Q: The target is a VOC family protein from Nocardia: MPNDMPSEGPAVPILPARDLAATLAFYARLGFATESYDAGYGFVQRHAIELHFAATPEHDPWRSAGMAYVPIDDVDRVYAAFVAAGVWRTDSGDPPCTDAELRRRWNIGEGLARITPPEDKPWGIREFALMDPNNNLLRFGRSS

The starting nanobody, numbered sequentially along its chain, is: EVQLVESGGGLVQAGGSLRLSCVASGIDFSSDVQAWYRQPPGNERDWVATIYDGLTFYADSVKGRFTVSRDNAKNTLYLQMNSLEPEDTATYYCWDDRYQIWGQGTLVTVSS

The predicted pose of the binder on its target:
Amino acid sequence: MPNDMPSEGPAVPILPARDLAATLAFYARLGFATESYDAGYGFVQRHAIELHFAATPEHDPWRSAGMAYVPIDDVDRVYAAFVAAGVWRTDSGDPPCTDAELRRRWNIGEGLARITPPEDKPWGIREFALMDPNNNLLRFGRSS
Amino acid sequence: EVQLVESGGGLVQAGGSLRLSCVASGIDFSSDVQAWYRQPPGNERDWVATIYDGLTFYADSVKGRFTVSRDNAKNTLYLQMNSLEPEDTATYYCWDDRYQIWGQGTLVTVSS
């Protein structure tokens, strides 16, 4: 019978967070429910999406960070919601802040987050990309 | 500092060739995905070519005329553009997929 099959849940990424509280606040702005186990570990959830964060104060966002693919049904609608919540678009026409200002914004967990518009990738996926304040790369997409 | 800097743009007659370069600093291109995009005057940014671990992909409009390549020792992405047409006139942008960053662009003008 089909309901006799072993149940295996989805993999849940554990991503670094240089400032856990600021990271959880960022995801809360994007409509995620957030929860801390303690000062060292937190969780975010939005619909079927679940991500975990381990506090990693010495994390260097330009050396290594996590990645996850997040399957969603309505790629363009979720993108529009994140832009409306104030995530900076990588394709905006204005010059970015100076390098020192960009680094300072990075260290406070805000203002370095960025979003790139949806695109039909040559490998058969329509996706947009979200970089959180830690440079964790989340690809939100569906098969084209 | 982290940045991508394009160069090699300029004015060229139709049928001519140019090679664009994009030098990265502060990040390492190797084992990562880079792409070239272009923005014609008054239009949206269009995908041109992608390089991924030795594999290359091209928009239909440039296949056979453009070649993307990378020199990991120089941390530099290239776009060789041959048989240029006036419709290739655009600002060309380098893109790093892992870090989701754009270069500032280099202008290519193809005159008839």

A: All structures and binding effects here are model predictions, not experimental findings.

Q: The binder's Tyr99, in CDR3, packs against target Trp62 and hydrogen-bonds to its backbone, while its own backbone bonds to target Arg114. With the starting design as the reference, is Tyr99 to Gln a weaker or stronger predicted partner?

A: Much weaker, it appears, with no reliable pose. Glutamine can hydrogen-bond, but probably cannot replace the ring against Trp62.

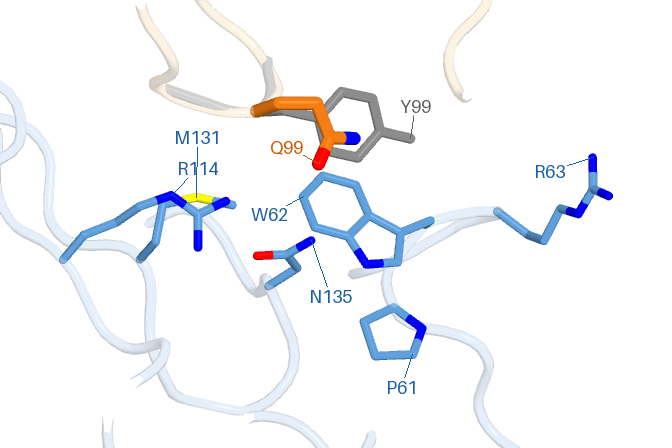
Tyr99 to Gln, overlaid on the reference pose near Trp62 and Arg114, with the old side chain gray, the new orange and target residues blue. Only one of the repeated predictions is pictured each time, with dashes for its possible hydrogen bonds; only those that persist from model to model count as bonds in the text.

Q: Give a predicted verdict on Tyr99 to Thr, at that same Trp62 contact: tighter, looser or the same?

A: Far looser, and the placement is uncertain. Threonine keeps a hydroxyl, but likely lacks tyrosine's reach and flat surface.

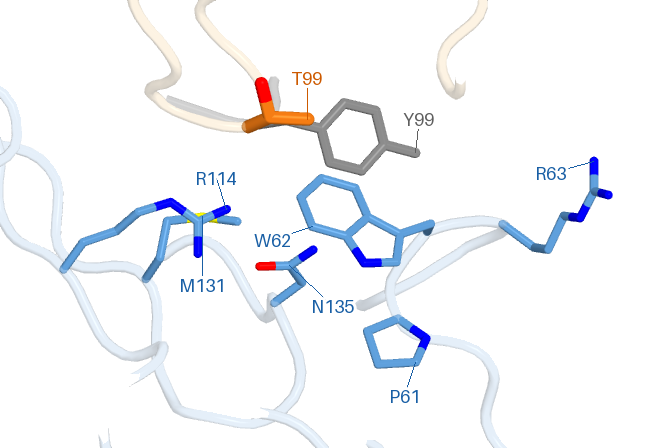
Tyr99 to Thr, overlaid on the reference pose near target Trp62 and Arg114.

Q: One variant combines Phe29 to Ile in CDR1 with Thr50 to Ile and Phe57 to Trp in CDR2. Of the old residues, only Phe57 steadily touches the target, at Pro122. Is it expected to outperform the reference?

A: Yes, and it becomes the reference. Ile50 and Trp57 both pack against target Pro122 and Trp123, while Ile29 makes no steady contact. Fuller coverage of this hydrophobic patch may explain the gain, though no edit can be credited alone.

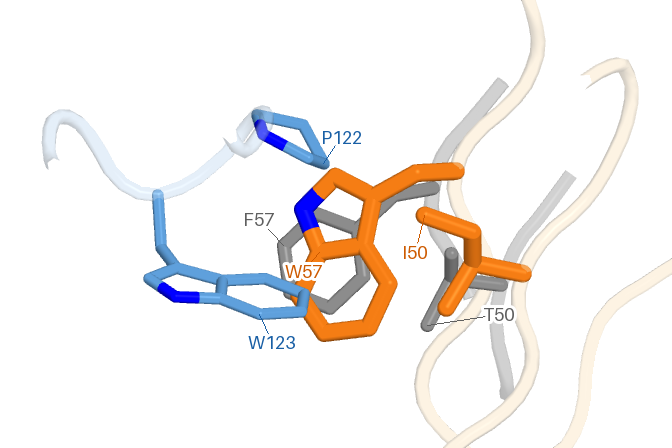
Phe57 to Trp and Thr50 to Ile beside target Pro122 and Trp123.

Q: Binder Ile27 rests on target Trp62, Trp57 on Pro122 and Trp123, and CDR3's Trp95 on Thr116. Can Ile27 to Met, Trp57 to Met and Trp95 to Asn together be regarded as beneficial?

A: No, they are predicted to be very detrimental, leaving no dependable pose. Removing two large rings may cost packing, but the effects cannot be separated.

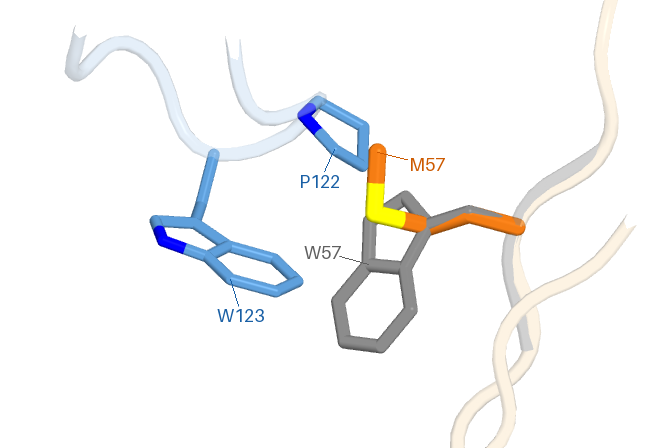
Trp57 to Met, overlaid on the reference pose near target Pro122 and Trp123.

Q: Binder Ile50 lies against target Pro122 and Trp123. Any predicted benefit from Ile50 to Leu?

A: None, it is a large liability. Leu50 keeps only Pro122, binder Trp57 loses Trp123, and framework Trp102 loses its packing and backbone hydrogen bond with target Thr90. The two side chains are equal in size, so branching probably matters.

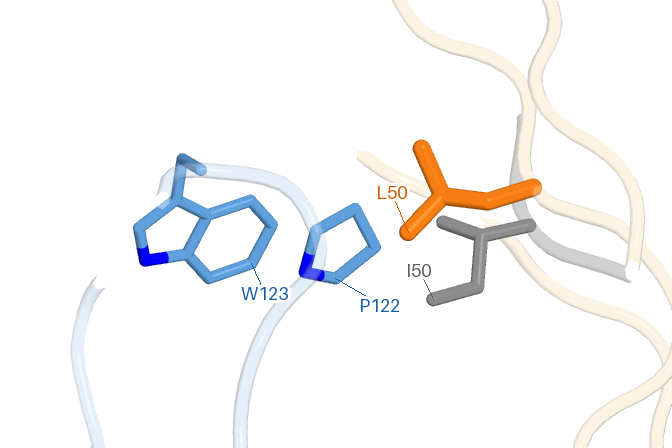
Ile50 to Leu beside target Pro122 and Trp123.

Q: The binder's Asp97, in CDR3, forms a salt bridge with target Arg139. Is Asp97 to Asn a weaker or stronger partner?

A: Far weaker in the prediction, without a settled pose. Asparagine has nearly the same shape, which suggests the negative charge is what counts.

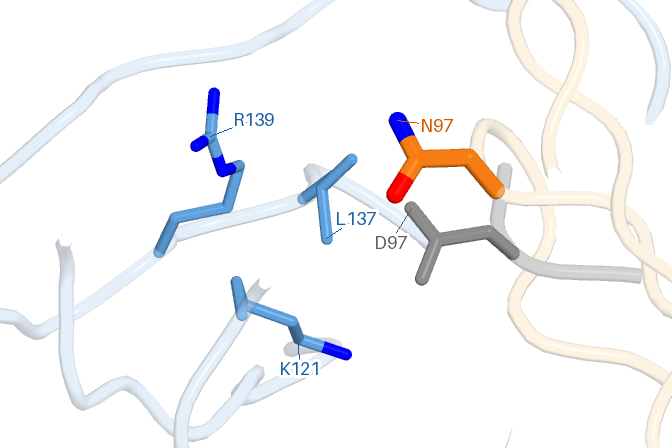
Asp97 to Asn near target Lys121, Leu137 and Arg139.

Q: What is the verdict on Tyr99 to Asp, replacing the binder's ring against target Trp62?

A: Much looser, as modelled, with no clear placement. A short, charged side chain seems a poor substitute for aromatic packing.

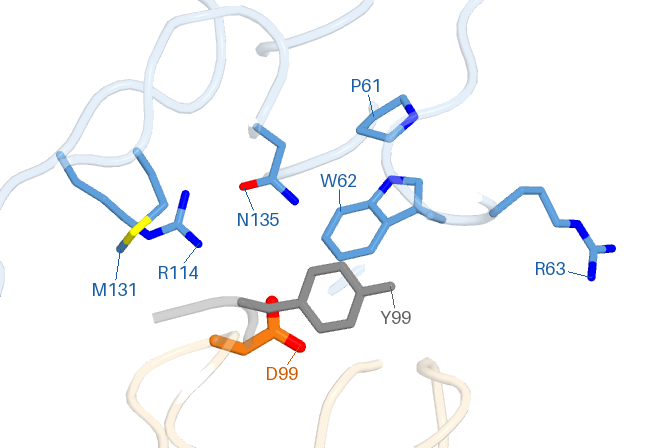
Tyr99 to Asp near target Trp62 and Arg114.

Q: Binder Ile50 touches target Pro122 and Trp123, Trp95 touches Thr116, and CDR3's Ile101 touches Trp106. Does combining Ile50 to Gly, Trp95 to Arg and Ile101 to Met outperform the reference?

A: No, it is predicted to underperform badly, and its pose is unresolved. Glycine removes a packing side chain and arginine adds charge at a packing site, but any of the three could be responsible.

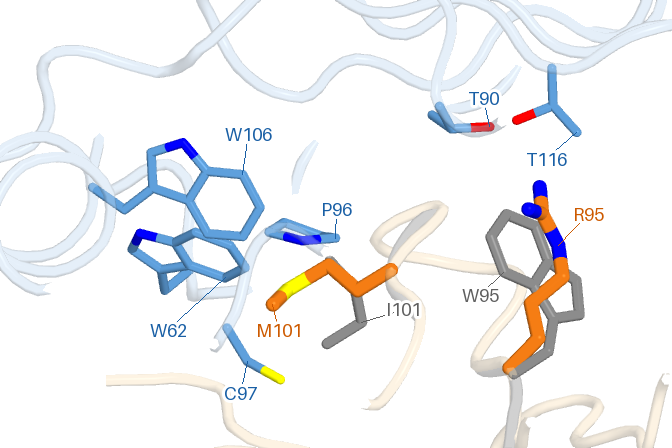
Trp95 to Arg and Ile101 to Met, overlaid on the reference pose near target Trp106 and Thr116.

Q: Can Asp97 to Tyr, at the binder's salt bridge with target Arg139, be considered beneficial?

A: No, it is computed to be highly detrimental. Tyr97 hydrogen-bonds to target Glu127 and packs on Leu137 and Arg139, and binder Arg98 gains Leu137. However, the pose shifts: Trp95 leaves target Thr116, and binder Gln100 loses its hydrogen bonds to Arg114 and Thr116. The new contacts apparently cannot repay those losses and the missing charge.

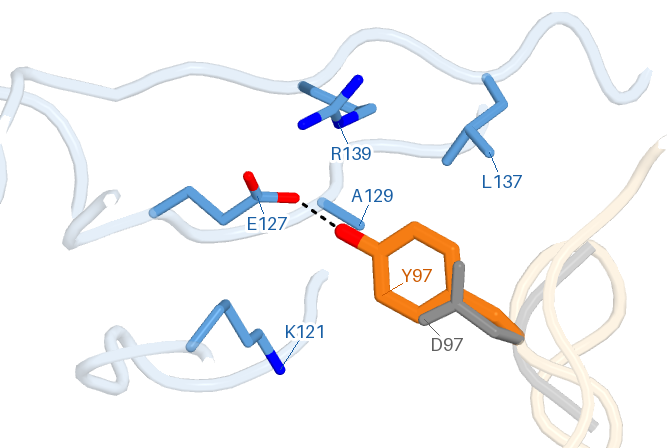
Asp97 to Tyr near target Glu127, Leu137 and Arg139.

Q: The binder's Gln34, in CDR1, has no steady target contact. Any benefit from Gln34 to Met?

A: Yes, a predicted benefit, and this becomes the reference. Met34 makes no steady contact either, so the contacts do not explain the gain.

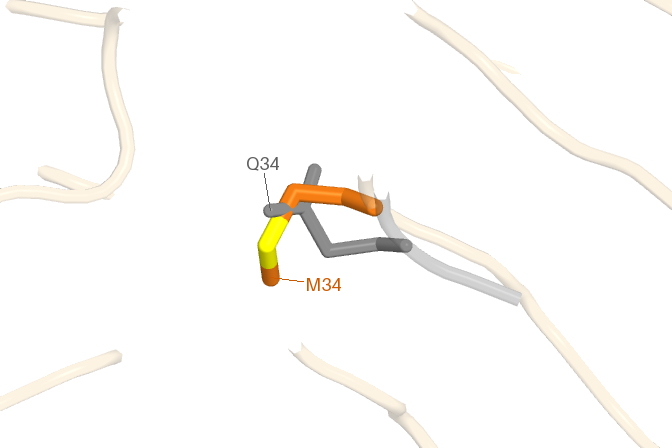
Gln34 to Met, with no target residue close enough to be drawn.

Q: In this reference, CDR1's Gly26 has no steady contact, Asp97 pairs with target Arg139, and Tyr99 keeps only its backbone bond to Arg114. Is a variant with Gly26 to Phe, Asp97 to Phe and Tyr99 to Leu weaker or stronger?

A: Much weaker, the prediction suggests, with no trustworthy pose. Losing the charge at 97 and the ring at 99 fits the earlier variants, though neither is isolated here.

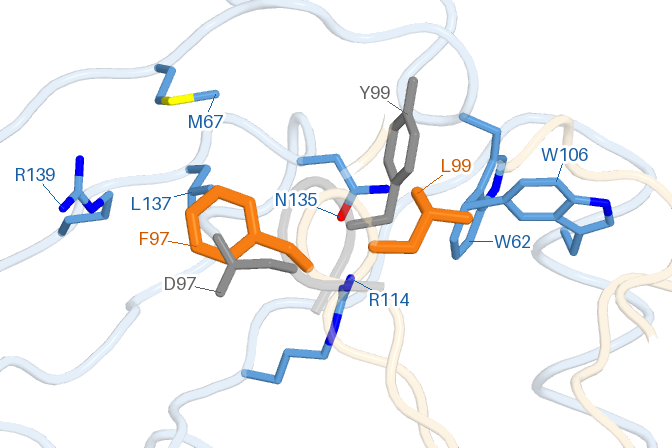
Tyr99 to Leu and Asp97 to Phe near target Trp62, Arg114 and Arg139.

Q: Besides the Asp97 salt bridge, binder Arg98 bonds to the backbone of target Ala65 and packs on Met67, while Ile101 grazes Arg114. Your verdict on Asp97 to Glu, Arg98 to Thr and Ile101 to Val together?

A: Far looser by prediction, and the pose is undetermined. Keeping a negative charge is not enough in this combination. Glutamate may be too long or threonine too short, and valine could also contribute.

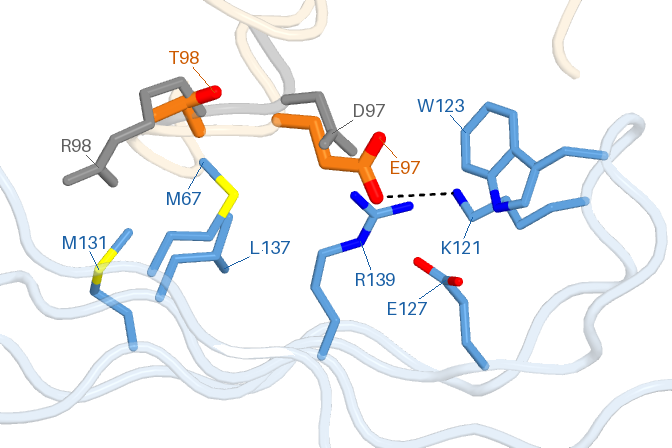
Arg98 to Thr and Asp97 to Glu near target Met67 and Arg139.

Q: The binder's Asp53, in CDR2, makes no steady contact. Does Asp53 to Asn outperform the reference?

A: No, they are expected to perform about alike, so Asp53 stays. Asn53 also lacks steady contacts, and a new hydrogen bond from binder Arg98 to the backbone of target Ser64 brings no evident gain.

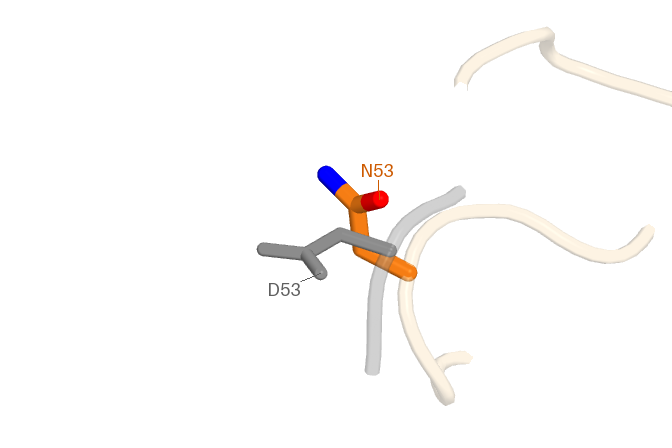
Asp53 to Asn, with no target residue near enough to be drawn.

Q: With Met34 in place, binder Ile50 still packs on target Pro122 and Trp123. Can Ile50 to Leu be regarded as beneficial here?

A: No, it is predicted to be detrimental, though less severely than before. Leu50 keeps only Trp123, which Trp57 again loses. Binder Asp46 no longer sits close to the like-charged target Glu119, but that evidently does not compensate. In both settings, isoleucine seems better shaped to span the patch.

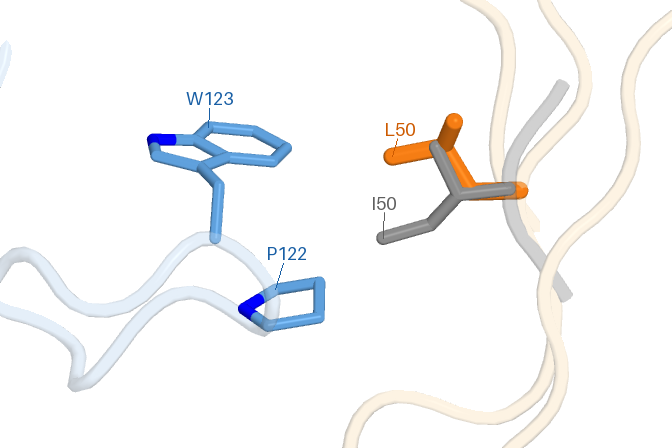
Ile50 to Leu in the Met34 design, beside target Pro122 and Trp123.

Q: Binder Tyr99 bonds through its backbone to target Arg114. Any benefit from Tyr99 to Pro?

A: None, it is a severe predicted liability with no credible pose. Like the other replacements, proline lacks the aromatic ring. It also has no backbone NH and may distort the loop.

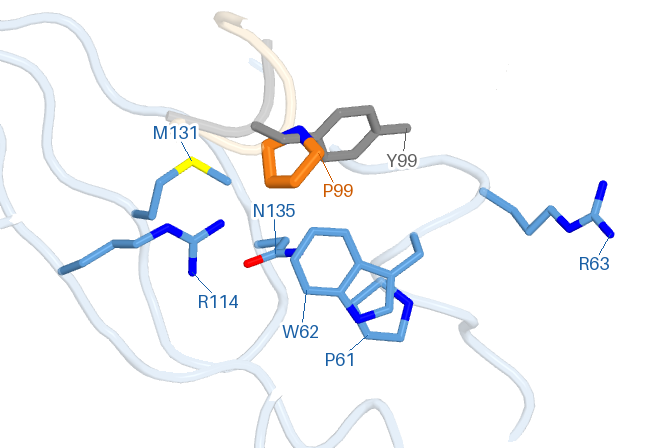
Tyr99 to Pro, overlaid on the reference pose near target Trp62 and Arg114.

Q: Binder Trp95 packs against target Thr116. Is Trp95 to Phe a weaker or stronger partner?

A: Stronger, as computed, and it becomes the reference. Phe95 only brushes Thr116, so added contact is not the explanation. Perhaps the smaller ring fits more easily at the base of CDR3.

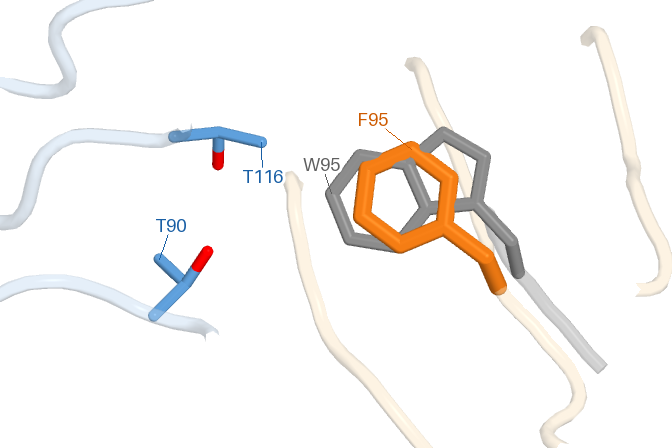
Trp95 to Phe near target Thr90 and Thr116.

Q: And the verdict on Phe95 to Leu, at that light contact with target Thr116?

A: Much looser in the prediction. Leu95 has no steady contact, and binder Gln100 loses target Leu137 while Arg98 gains it. A flat ring may be needed to support the loop.

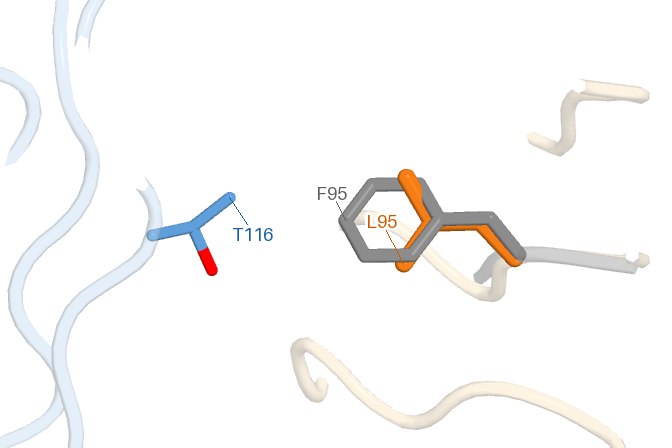
Phe95 to Leu near target Thr116.

Q: Which design comes out best overall?

A: The one carrying Phe29 to Ile, Gln34 to Met, Thr50 to Ile, Phe57 to Trp and Trp95 to Phe. It is predicted to bind far better than the start, with a confidently modelled interface.

Its sequence is: EVQLVESGGGLVQAGGSLRLSCVASGIDISSDVMAWYRQPPGNERDWVAIIYDGLTWYADSVKGRFTVSRDNAKNTLYLQMNSLEPEDTATYYCFDDRYQIWGQGTLVTVSS

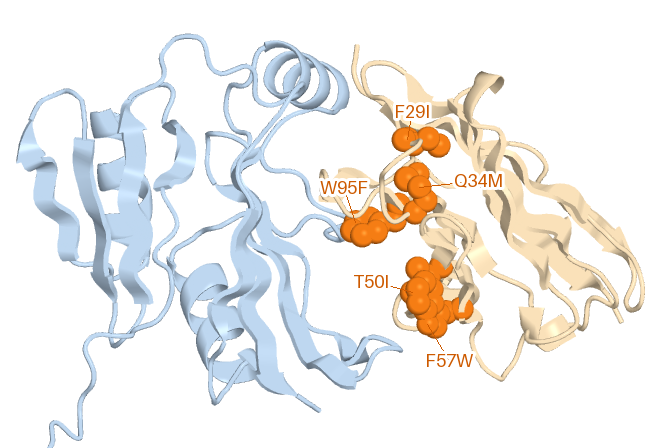
The final complex, with the target pale blue, the binder pale orange and side chains that differ from the start as orange spheres.

Q: What does this target want from a binder?

A: The predictions favor a CDR3 with negatively charged Asp97 facing target Arg139 and aromatic Tyr99 against Trp62. Alongside them, binder Arg98 reaches Ala65 and Met67, while Gln100 hydrogen-bonds to Arg114 and Thr116 and packs on Ala129, Met131 and Leu137. Neither of those two is varied alone.

The target's Pro122 and Trp123 appear to suit hydrophobic cover from Ile50 and Trp57. Framework Tyr37 and Trp102 add hydrogen bonds to target Glu119 and Thr90, though they go untested. Phenylalanine is favored at binder position 95 and methionine at 34, despite little or no direct contact.

The predictions argue against removing the charge at 97, dropping the aromatic ring at 95 or 99, and treating leucine as interchangeable with isoleucine at 50.